Side-chain changes in a minibinder against the flagellar assembly factor FliW

The surface of FliW (from Bacillales) that this binder covers is made mostly of strands and loops, with aliphatic and aromatic side chains lying among charged ones. The binder, a helical protein of 71 residues, meets it chiefly through its first and fourth helices. All structures here are computed, and each effect on binding is a judgment drawn from how a structure prediction rates the interface, not a measurement.

Target sequence: MKIQSTILGQVEASESEILTFEKGLPGFENENNFILLSIEGNEVYQILQSIHSKEIGFVTANPYLFTSDYTFHLDESTVETLNIESEEDIIALAIVTVKEPFNTSTVNLKAPVIINTTSKKAKQCILENTDYPIRYAIDAQLQKDKG

Starting binder sequence: MESRDELAKEFAGNPQYPGDEGEEIKEAISKVKNPDEMLDVAKKFLGIKSFEELEEFLEKRRKYIREFLNQ

Predicted structure:
Amino acid sequence: MKIQSTILGQVEASESEILTFEKGLPGFENENNFILLSIEGNEVYQILQSIHSKEIGFVTANPYLFTSDYTFHLDESTVETLNIESEEDIIALAIVTVKEPFNTSTVNLKAPVIINTTSKKAKQCILENTDYPIRYAIDAQLQKDKG
Amino acid sequence: MESRDELAKEFAGNPQYPGDEGEEIKEAISKVKNPDEMLDVAKKFLGIKSFEELEEFLEKRRKYIREFLNQ
Repeated sequence: MKIQSTILGQVEASESEILTFEKGLPGFENENNFILLSIEGNEVYQILQSIHSKEIGFVTANPYLFTSDYTFHLDESTVETLNIESEEDIIALAIVTVKEPFNTSTVNLKAPVIINTTSKKAKQCILENTDYPIRYAIDAQLQKDKG
Repeated sequence: MESRDELAKEFAGNPQYPGDEGEEIKEAISKVKNPDEMLDVAKKFLGIKSFEELEEFLEKRRKYIREFLNQ
């Protein structure tokens, strides 16, 4: 299928990779279907793109790349909502706020998007019992990766 | 020109925020019910005065995000 993105333009994607956000995302409760779009040549960032609204897409990254001890516990309601049967089916994505200049950009480590890769269900979860910041500067980690 | 509804949705999803005001603008965006109210948020926090200026802002932001993704 063809998906429209104001960031990436027209992109070919498989219907089997559509992620269902039963209640959408905060502020976007009527956007229920997203897809994770890879970017050629970029192994750090991806776009979480609405399949229905070309103007709705979020830059995301694996939070483990920014803090290697990143960990969380999902409550029972989330496990049930996402139909989680195994921990190995779970991935987490941190939403990135792109800023000027680029090194002041931040990742939201406090409220990751949690995805069950088997059920294709997802939601944004707030990690209430953690001190992870909602604005973690990418500069702190990228100085280790600067080639 | 994108529709006003499309511009409002895009602004809500990927706004660029100055300084520490980012949380205040996100809270304001969460309460918006229509594109005109979204333009009011853009006026208050970013000085954007029209949907034409909002479209220009978002086009510049798309370009900037693409540059970010290519580094």

Each mutant is compared with the parent sequence, the best design up to that point. Mutations are always in the binder.

The first mutant is N14L+E23G+K26A+Y64F. Binder N14 has no lasting contact, E23 forms a salt bridge with target R135, K26 lies near that same arginine, and Y64 rests against target V98, K99, E100 and F102. Modelling suggests that the combination severely hinders recognition of the target. No reliable placement emerges; losing the salt bridge and putting a flexible glycine in a helix may both contribute.

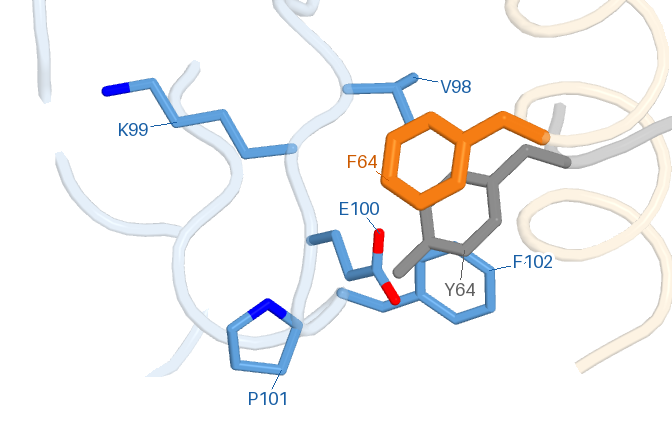
Y64F beside target V98, K99, E100 and F102, with the old side chain gray, the new one orange and target residues blue. Throughout, dashed lines are the polar contacts of just the one model drawn; the text follows the consensus of the predictions, so the two can differ.

In E2H+E10L+A12K+Q71M, the original E2 grazes target T6 and K54, while E10, A12 and Q71 touch target E55, F28 and F102, respectively. Predicted affinity decreases relative to the parent. The binder shifts: H2 hydrogen-bonds to target E55, K12 to the backbone of target G27, and M71 moves to target L8 and I39. These gains apparently fail to offset L10 losing contact and the salt bridge to target R135 breaking.

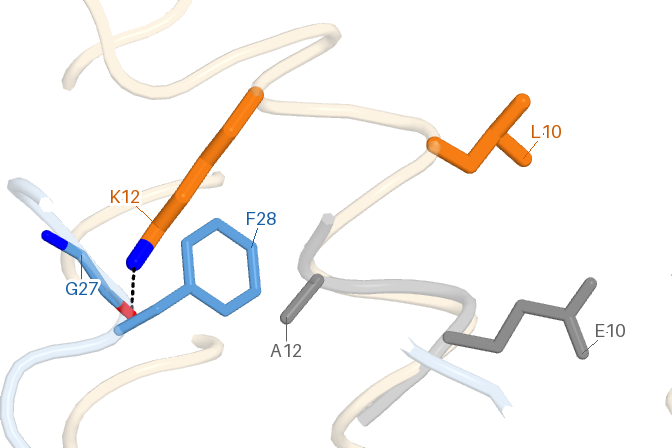
A12K and E10L with target G27 and F28, the old binder laid onto the new pose.

K9Q+R61I+R66A removes three positive charges. Binder K9 pairs with target E31, R61 hydrogen-bonds to the backbone of target V98, and R66 to that of target T6 and I7. When evaluated computationally, the mutations hurt binding badly. The binder finds no convincing position, plausibly because isoleucine and alanine side chains cannot donate hydrogen bonds and glutamine cannot form a salt bridge.

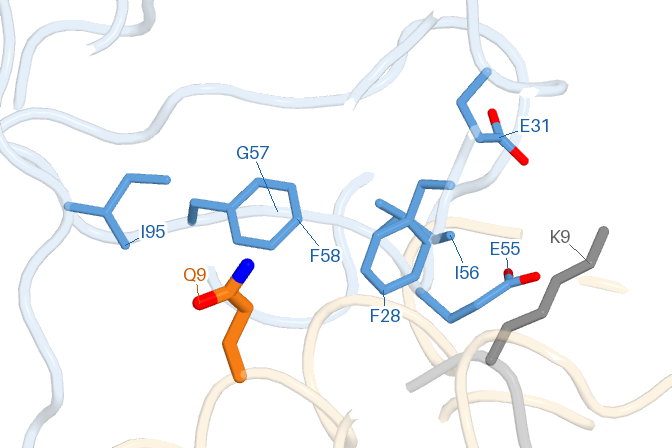
K9Q near target E31, E55 and I56, the mutant laid onto the parent's pose.

Q16N+G19F+F68M+L69F alters two loop residues that only brush target K99, and two in the fourth helix. Binder F68 sits among target Y45, V98, F102, S105 and I138, and L69 against target I39, Y45 and I47. The predicted effect on binding is strongly detrimental, leaving the complex poorly defined. The replacements at 68 and 69 remain hydrophobic, so shape may matter here as well as polarity.

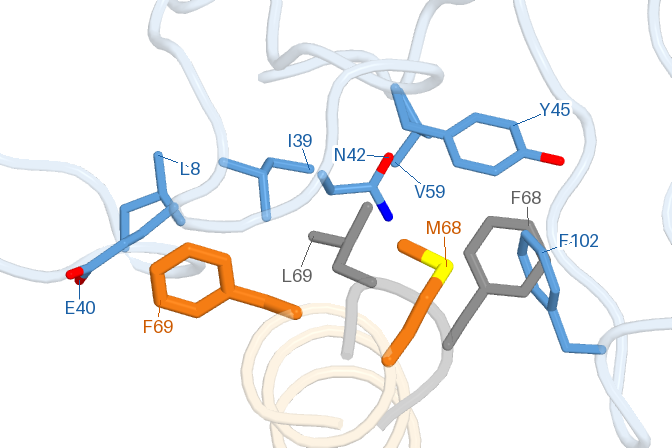
L69F and F68M near target I39, Y45 and F102.

K9R+G13S changes the lysine paired with target E31 and a glycine that skims target F28 and F58. The model suggests that recognition is essentially unaffected, and the parent stays. Binder R9 bridges target E31 and E55 and hydrogen-bonds to target S53, while S13 settles against both phenylalanines. Binder R61 loses its hydrogen bond, which may offset these gains.

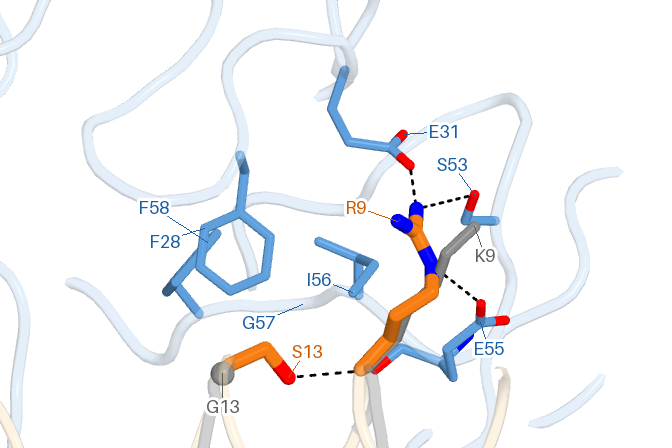
K9R and G13S with target E31, S53, E55, F28 and F58.

D20N+F68Y+L69M changes an aspartate at the fringe of target R135 and the two hydrophobic residues beside target Y45. Computed affinity falls far below the parent's, and no dependable binding mode remains. A hydroxyl at 68 may be costly in nonpolar surroundings, although its effect cannot be separated from the others.

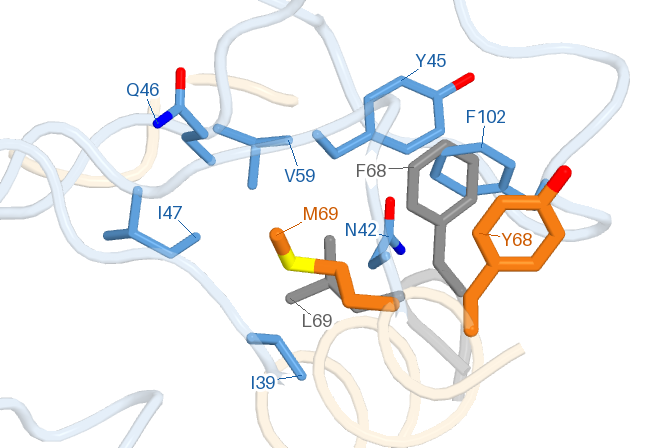
L69M and F68Y near target I39, Y45, I47 and F102.

In Y17V+Q71D, the tyrosine has no persistent target contact and the terminal glutamine leans on target F102. On evaluation, the pair is predicted to hurt binding greatly, with the binder's position left uncertain. Aspartate may be a poor neighbor for an aromatic ring, but such sparse contacts do not explain so large a loss.

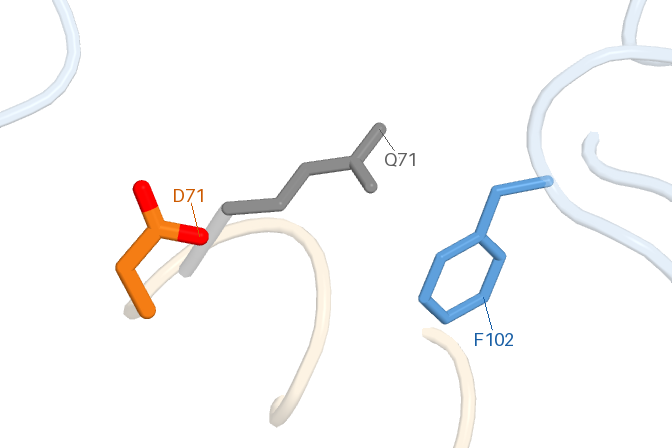
Q71D beside target F102, the mutant laid onto the parent's pose.

E2M+Y64L replaces the glutamate loosely touching target T6 and K54, and the tyrosine lying along target V98 to F102. The modelled effect on binding is favorable, and this mutant becomes the parent. M2 lies against target T6 and E55, and L64 keeps target V98, E100 and F102. Elsewhere, binder E10 gains a hydrogen bond to target T6 and D20 a salt bridge to target R135, while R61 loses its backbone bond. Removing a negative charge near target E55 may help, though neither mutation is tested alone.

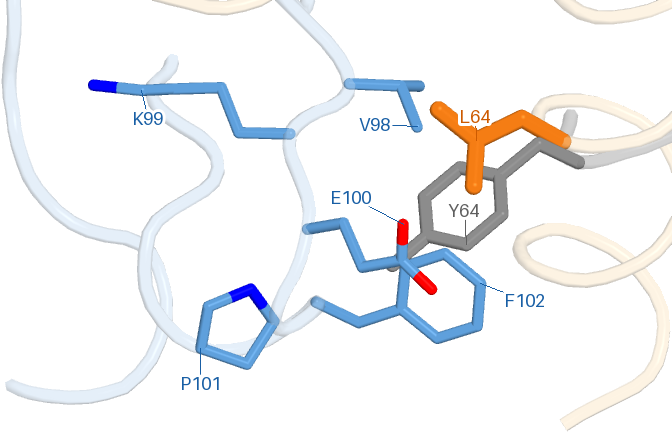
Y64L with target V98, K99, E100 and F102.

E10D+L69F shortens the glutamate now bonded to target T6 and enlarges the leucine touching target Y45 and I47. The model suggests that this greatly hinders recognition, and it cannot place the binder with any certainty. Aspartate may fall short of the threonine, and a rigid ring may not fit the leucine's space.

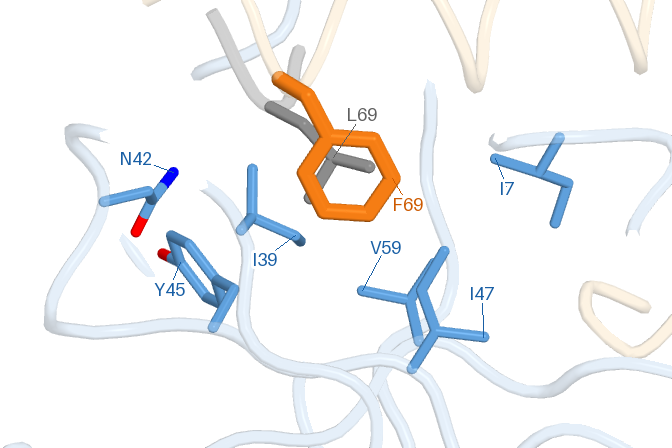
L69F among target I39, N42, Y45 and I47.

In E6N+K9I+G19E+D20H, binder E6 starts close to the like-charged target E55, K9 touches target I56, G19 has no regular partner, and D20 pairs with target R135. Predicted affinity drops steeply. N6 and I9 still touch the target, but E19 and H20 do not, and binder M2 and L69 slip away from target T6 and Y45, respectively. The lost salt bridge and lost positive charge at 9 may outweigh any relief of repulsion at 6.

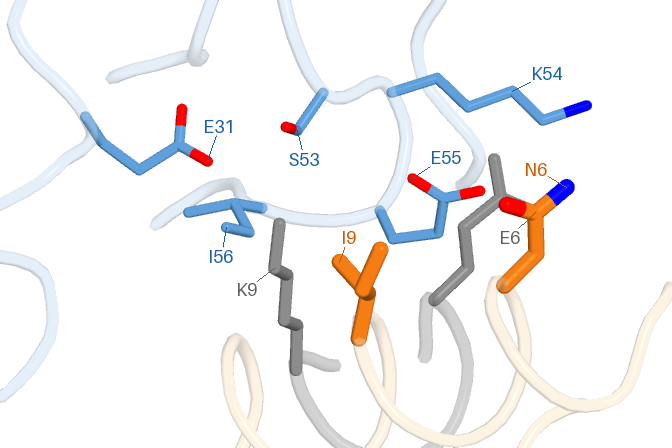
K9I and E6N near target E31, E55 and I56.

E6D+R62Q+R66K+F68W again changes the neighbor of target E55, along with R62 against target T6, R66 bonded to the backbone of target T6 and I7, and F68 in its hydrophobic pocket. Computational evaluation finds that these mutations hurt binding severely, with no credible arrangement of the complex. Tryptophan may be too large, and lysine may not reproduce arginine's spread of hydrogen bonds.

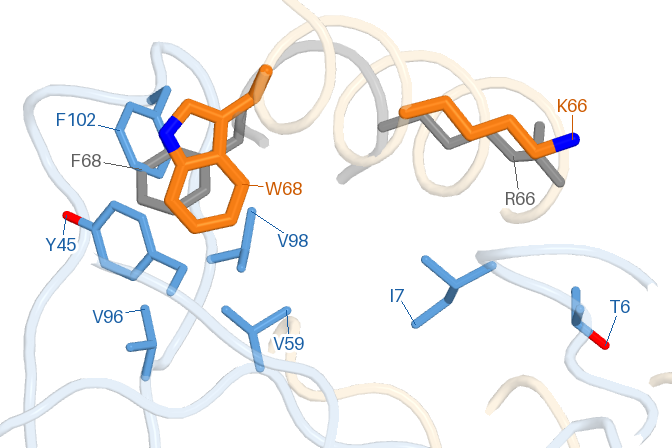
F68W and R66K with target T6, I7, Y45, V98 and F102.

E67L+F68Y alters adjacent residues that both touch target F102, with F68 also reaching target Y45, V96, V98 and I138. The expected effect on binding is strongly detrimental. L67 loses contact, Y68 retains only target V98 and F102, and binder D20 loses its salt bridge. The hydroxyl probably keeps the ring from seating fully in the pocket.

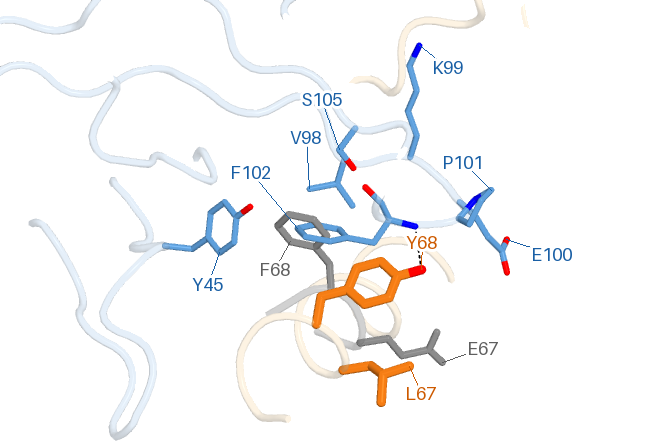
F68Y and E67L near target Y45, V98 and F102.

In K9R+G13A+Q16N+P18S, K9 touches target I56, G13 skims target F28 and F58, Q16 grazes target T97 and V98, and P18 has no stable contact. Modelling suggests that the set enhances recognition, so it is carried forward. R9 forms a salt bridge with target E55 and A13 rests on both phenylalanines, while the loop contacts are unchanged. Alanine offers a small nonpolar surface and favors a helix, but K9R with serine at 13 is neutral in the earlier background, so the credit remains uncertain.

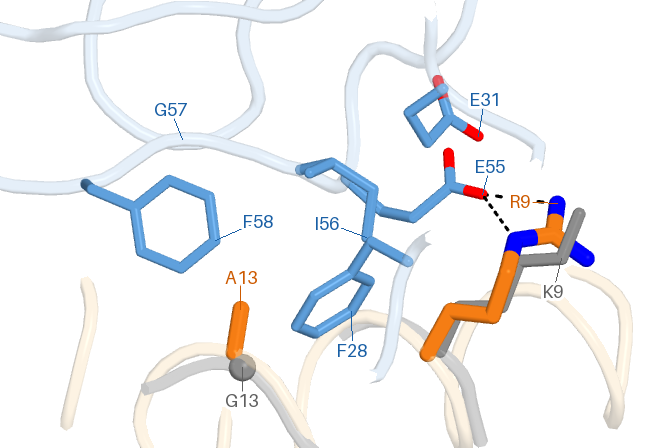
K9R and G13A with target E31, E55, F28 and F58.

A13G+N14H+L64Y restores two starting residues and replaces an asparagine that lightly touches target V96. In the parent, A13 contacts target F28 and F58, and L64 contacts target V98, E100 and F102. Predicted affinity roughly matches that of the parent, which is retained. G13 loosens its contact, H14 hydrogen-bonds to the backbone of target G57, and Y64 keeps the leucine's partners. The new bond may compensate for the lost methyl group, and position 64 seems to accept either residue.

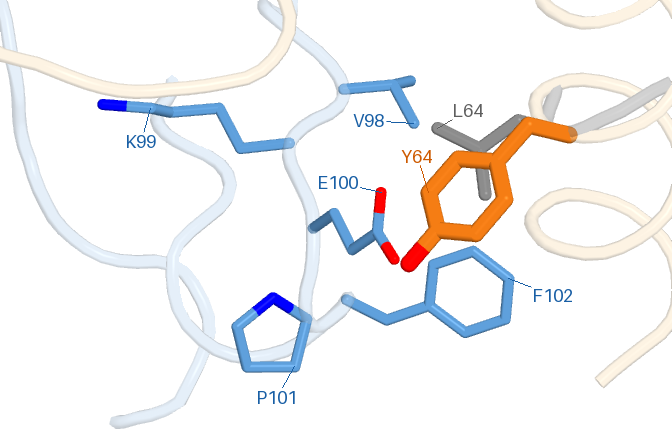
L64Y with target V98, E100 and F102.

A13P+F68H+L69F changes the alanine against target F28 and F58 and both hydrophobic residues flanking target Y45. Evaluated in the model, it hurts binding heavily and gives no trustworthy placement. Proline can disrupt a helix, histidine is more polar than phenylalanine, and L69F may again crowd its site.

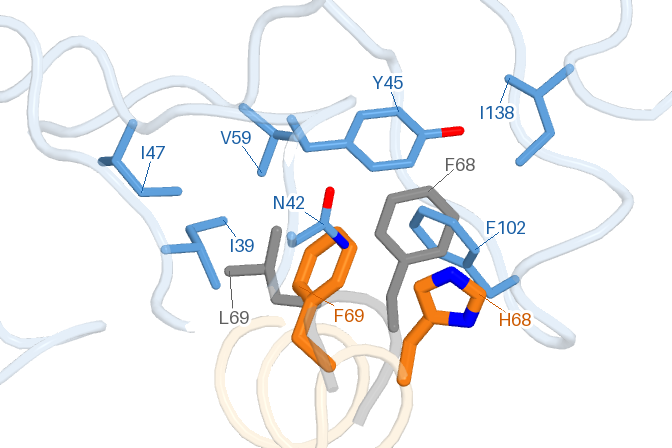
L69F and F68H near target I39, Y45, I47, F102 and I138.

In R9K+A12I+E23Y+I65Y, the original R9 and E23 form salt bridges with target E55 and R135, respectively, A12 touches target F28, and I65 lies against target I7 and V98. The predicted effect is very unfavorable, and the binding mode is unresolved. Lysine at 9 is tolerated in earlier parents, so suspicion falls more on the added bulk at 12 and 65 or the tyrosine at 23.

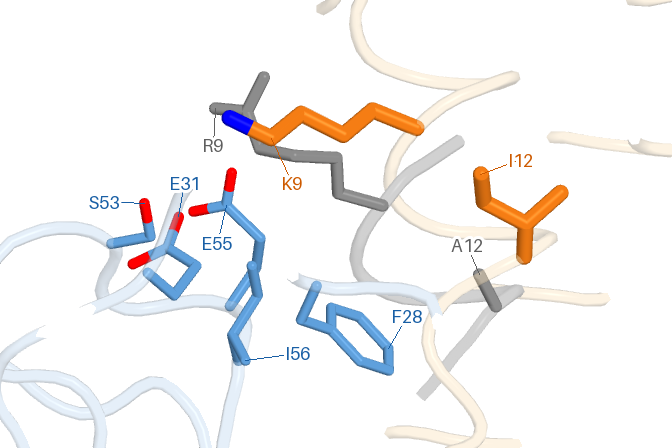
R9K and A12I near target F28, E31 and E55.

D5E+Y17P+E23T changes an aspartate with no sustained contact, a tyrosine brushing target K99, and the glutamate paired with target R135. The model suggests that these mutations enhance recognition, and they are kept. E5 stays clear of the target, P17 lightly touches target V98, K99 and E100, and T23 hydrogen-bonds to target R135. The contacts do not explain the gain well, though proline may stiffen the loop.

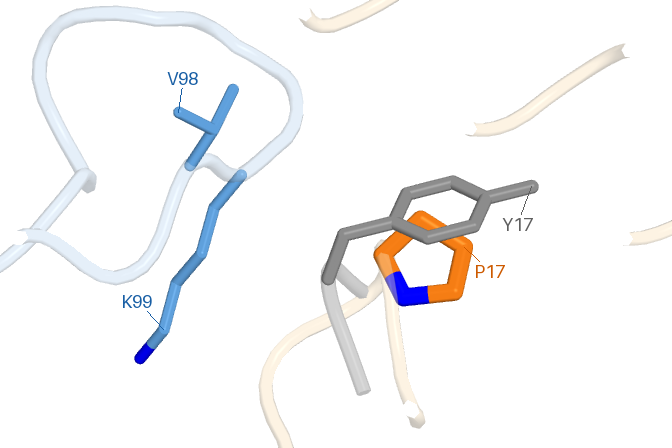
Y17P near target V98 and K99.

The best design overall is therefore E2M+D5E+K9R+G13A+Q16N+Y17P+P18S+E23T+Y64L, whose interface is predicted with confidence and rated far above the starting one.

Final binder sequence: MMSREELAREFAANPNPSGDEGTEIKEAISKVKNPDEMLDVAKKFLGIKSFEELEEFLEKRRKLIREFLNQ

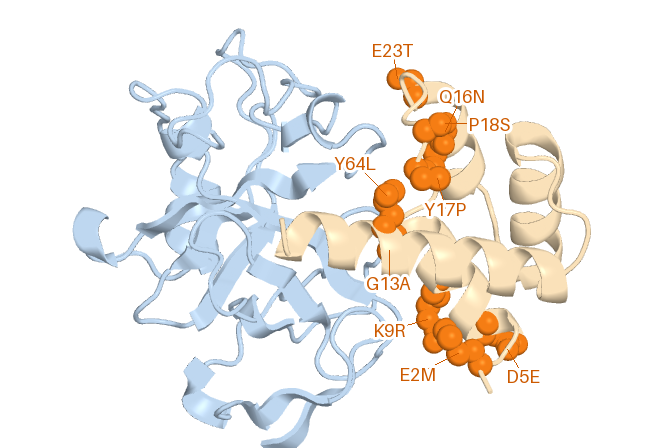
The final complex, with the target pale blue, the binder pale orange and side chains that differ from the start as orange spheres.

Against FliW, the predictions favor a closely fitted hydrophobic face on the fourth helix: F68 among target Y45, V96, V98, F102 and I138, L69 against target I39, Y45 and I47, and I65 against target I7 and V98. Every mutant altering one of these fares far worse, although each carries other mutations too. Binder position 64 accepts leucine or tyrosine, while R61 and R66 supply hydrogen bonds to the target backbone.

On the first helix, the predictions favor a positive residue at 9 near target E55, glutamate at 10 for target T6, and small residues at 12 and 13 against target F28 and F58. Methionine appears to suit position 2, and target R135 takes a polar partner at binder position 23 that need not be charged. They argue against added bulk at 12, 65, 68 or 69, polar groups in the F68 pocket, and the loss of positive charge at 9.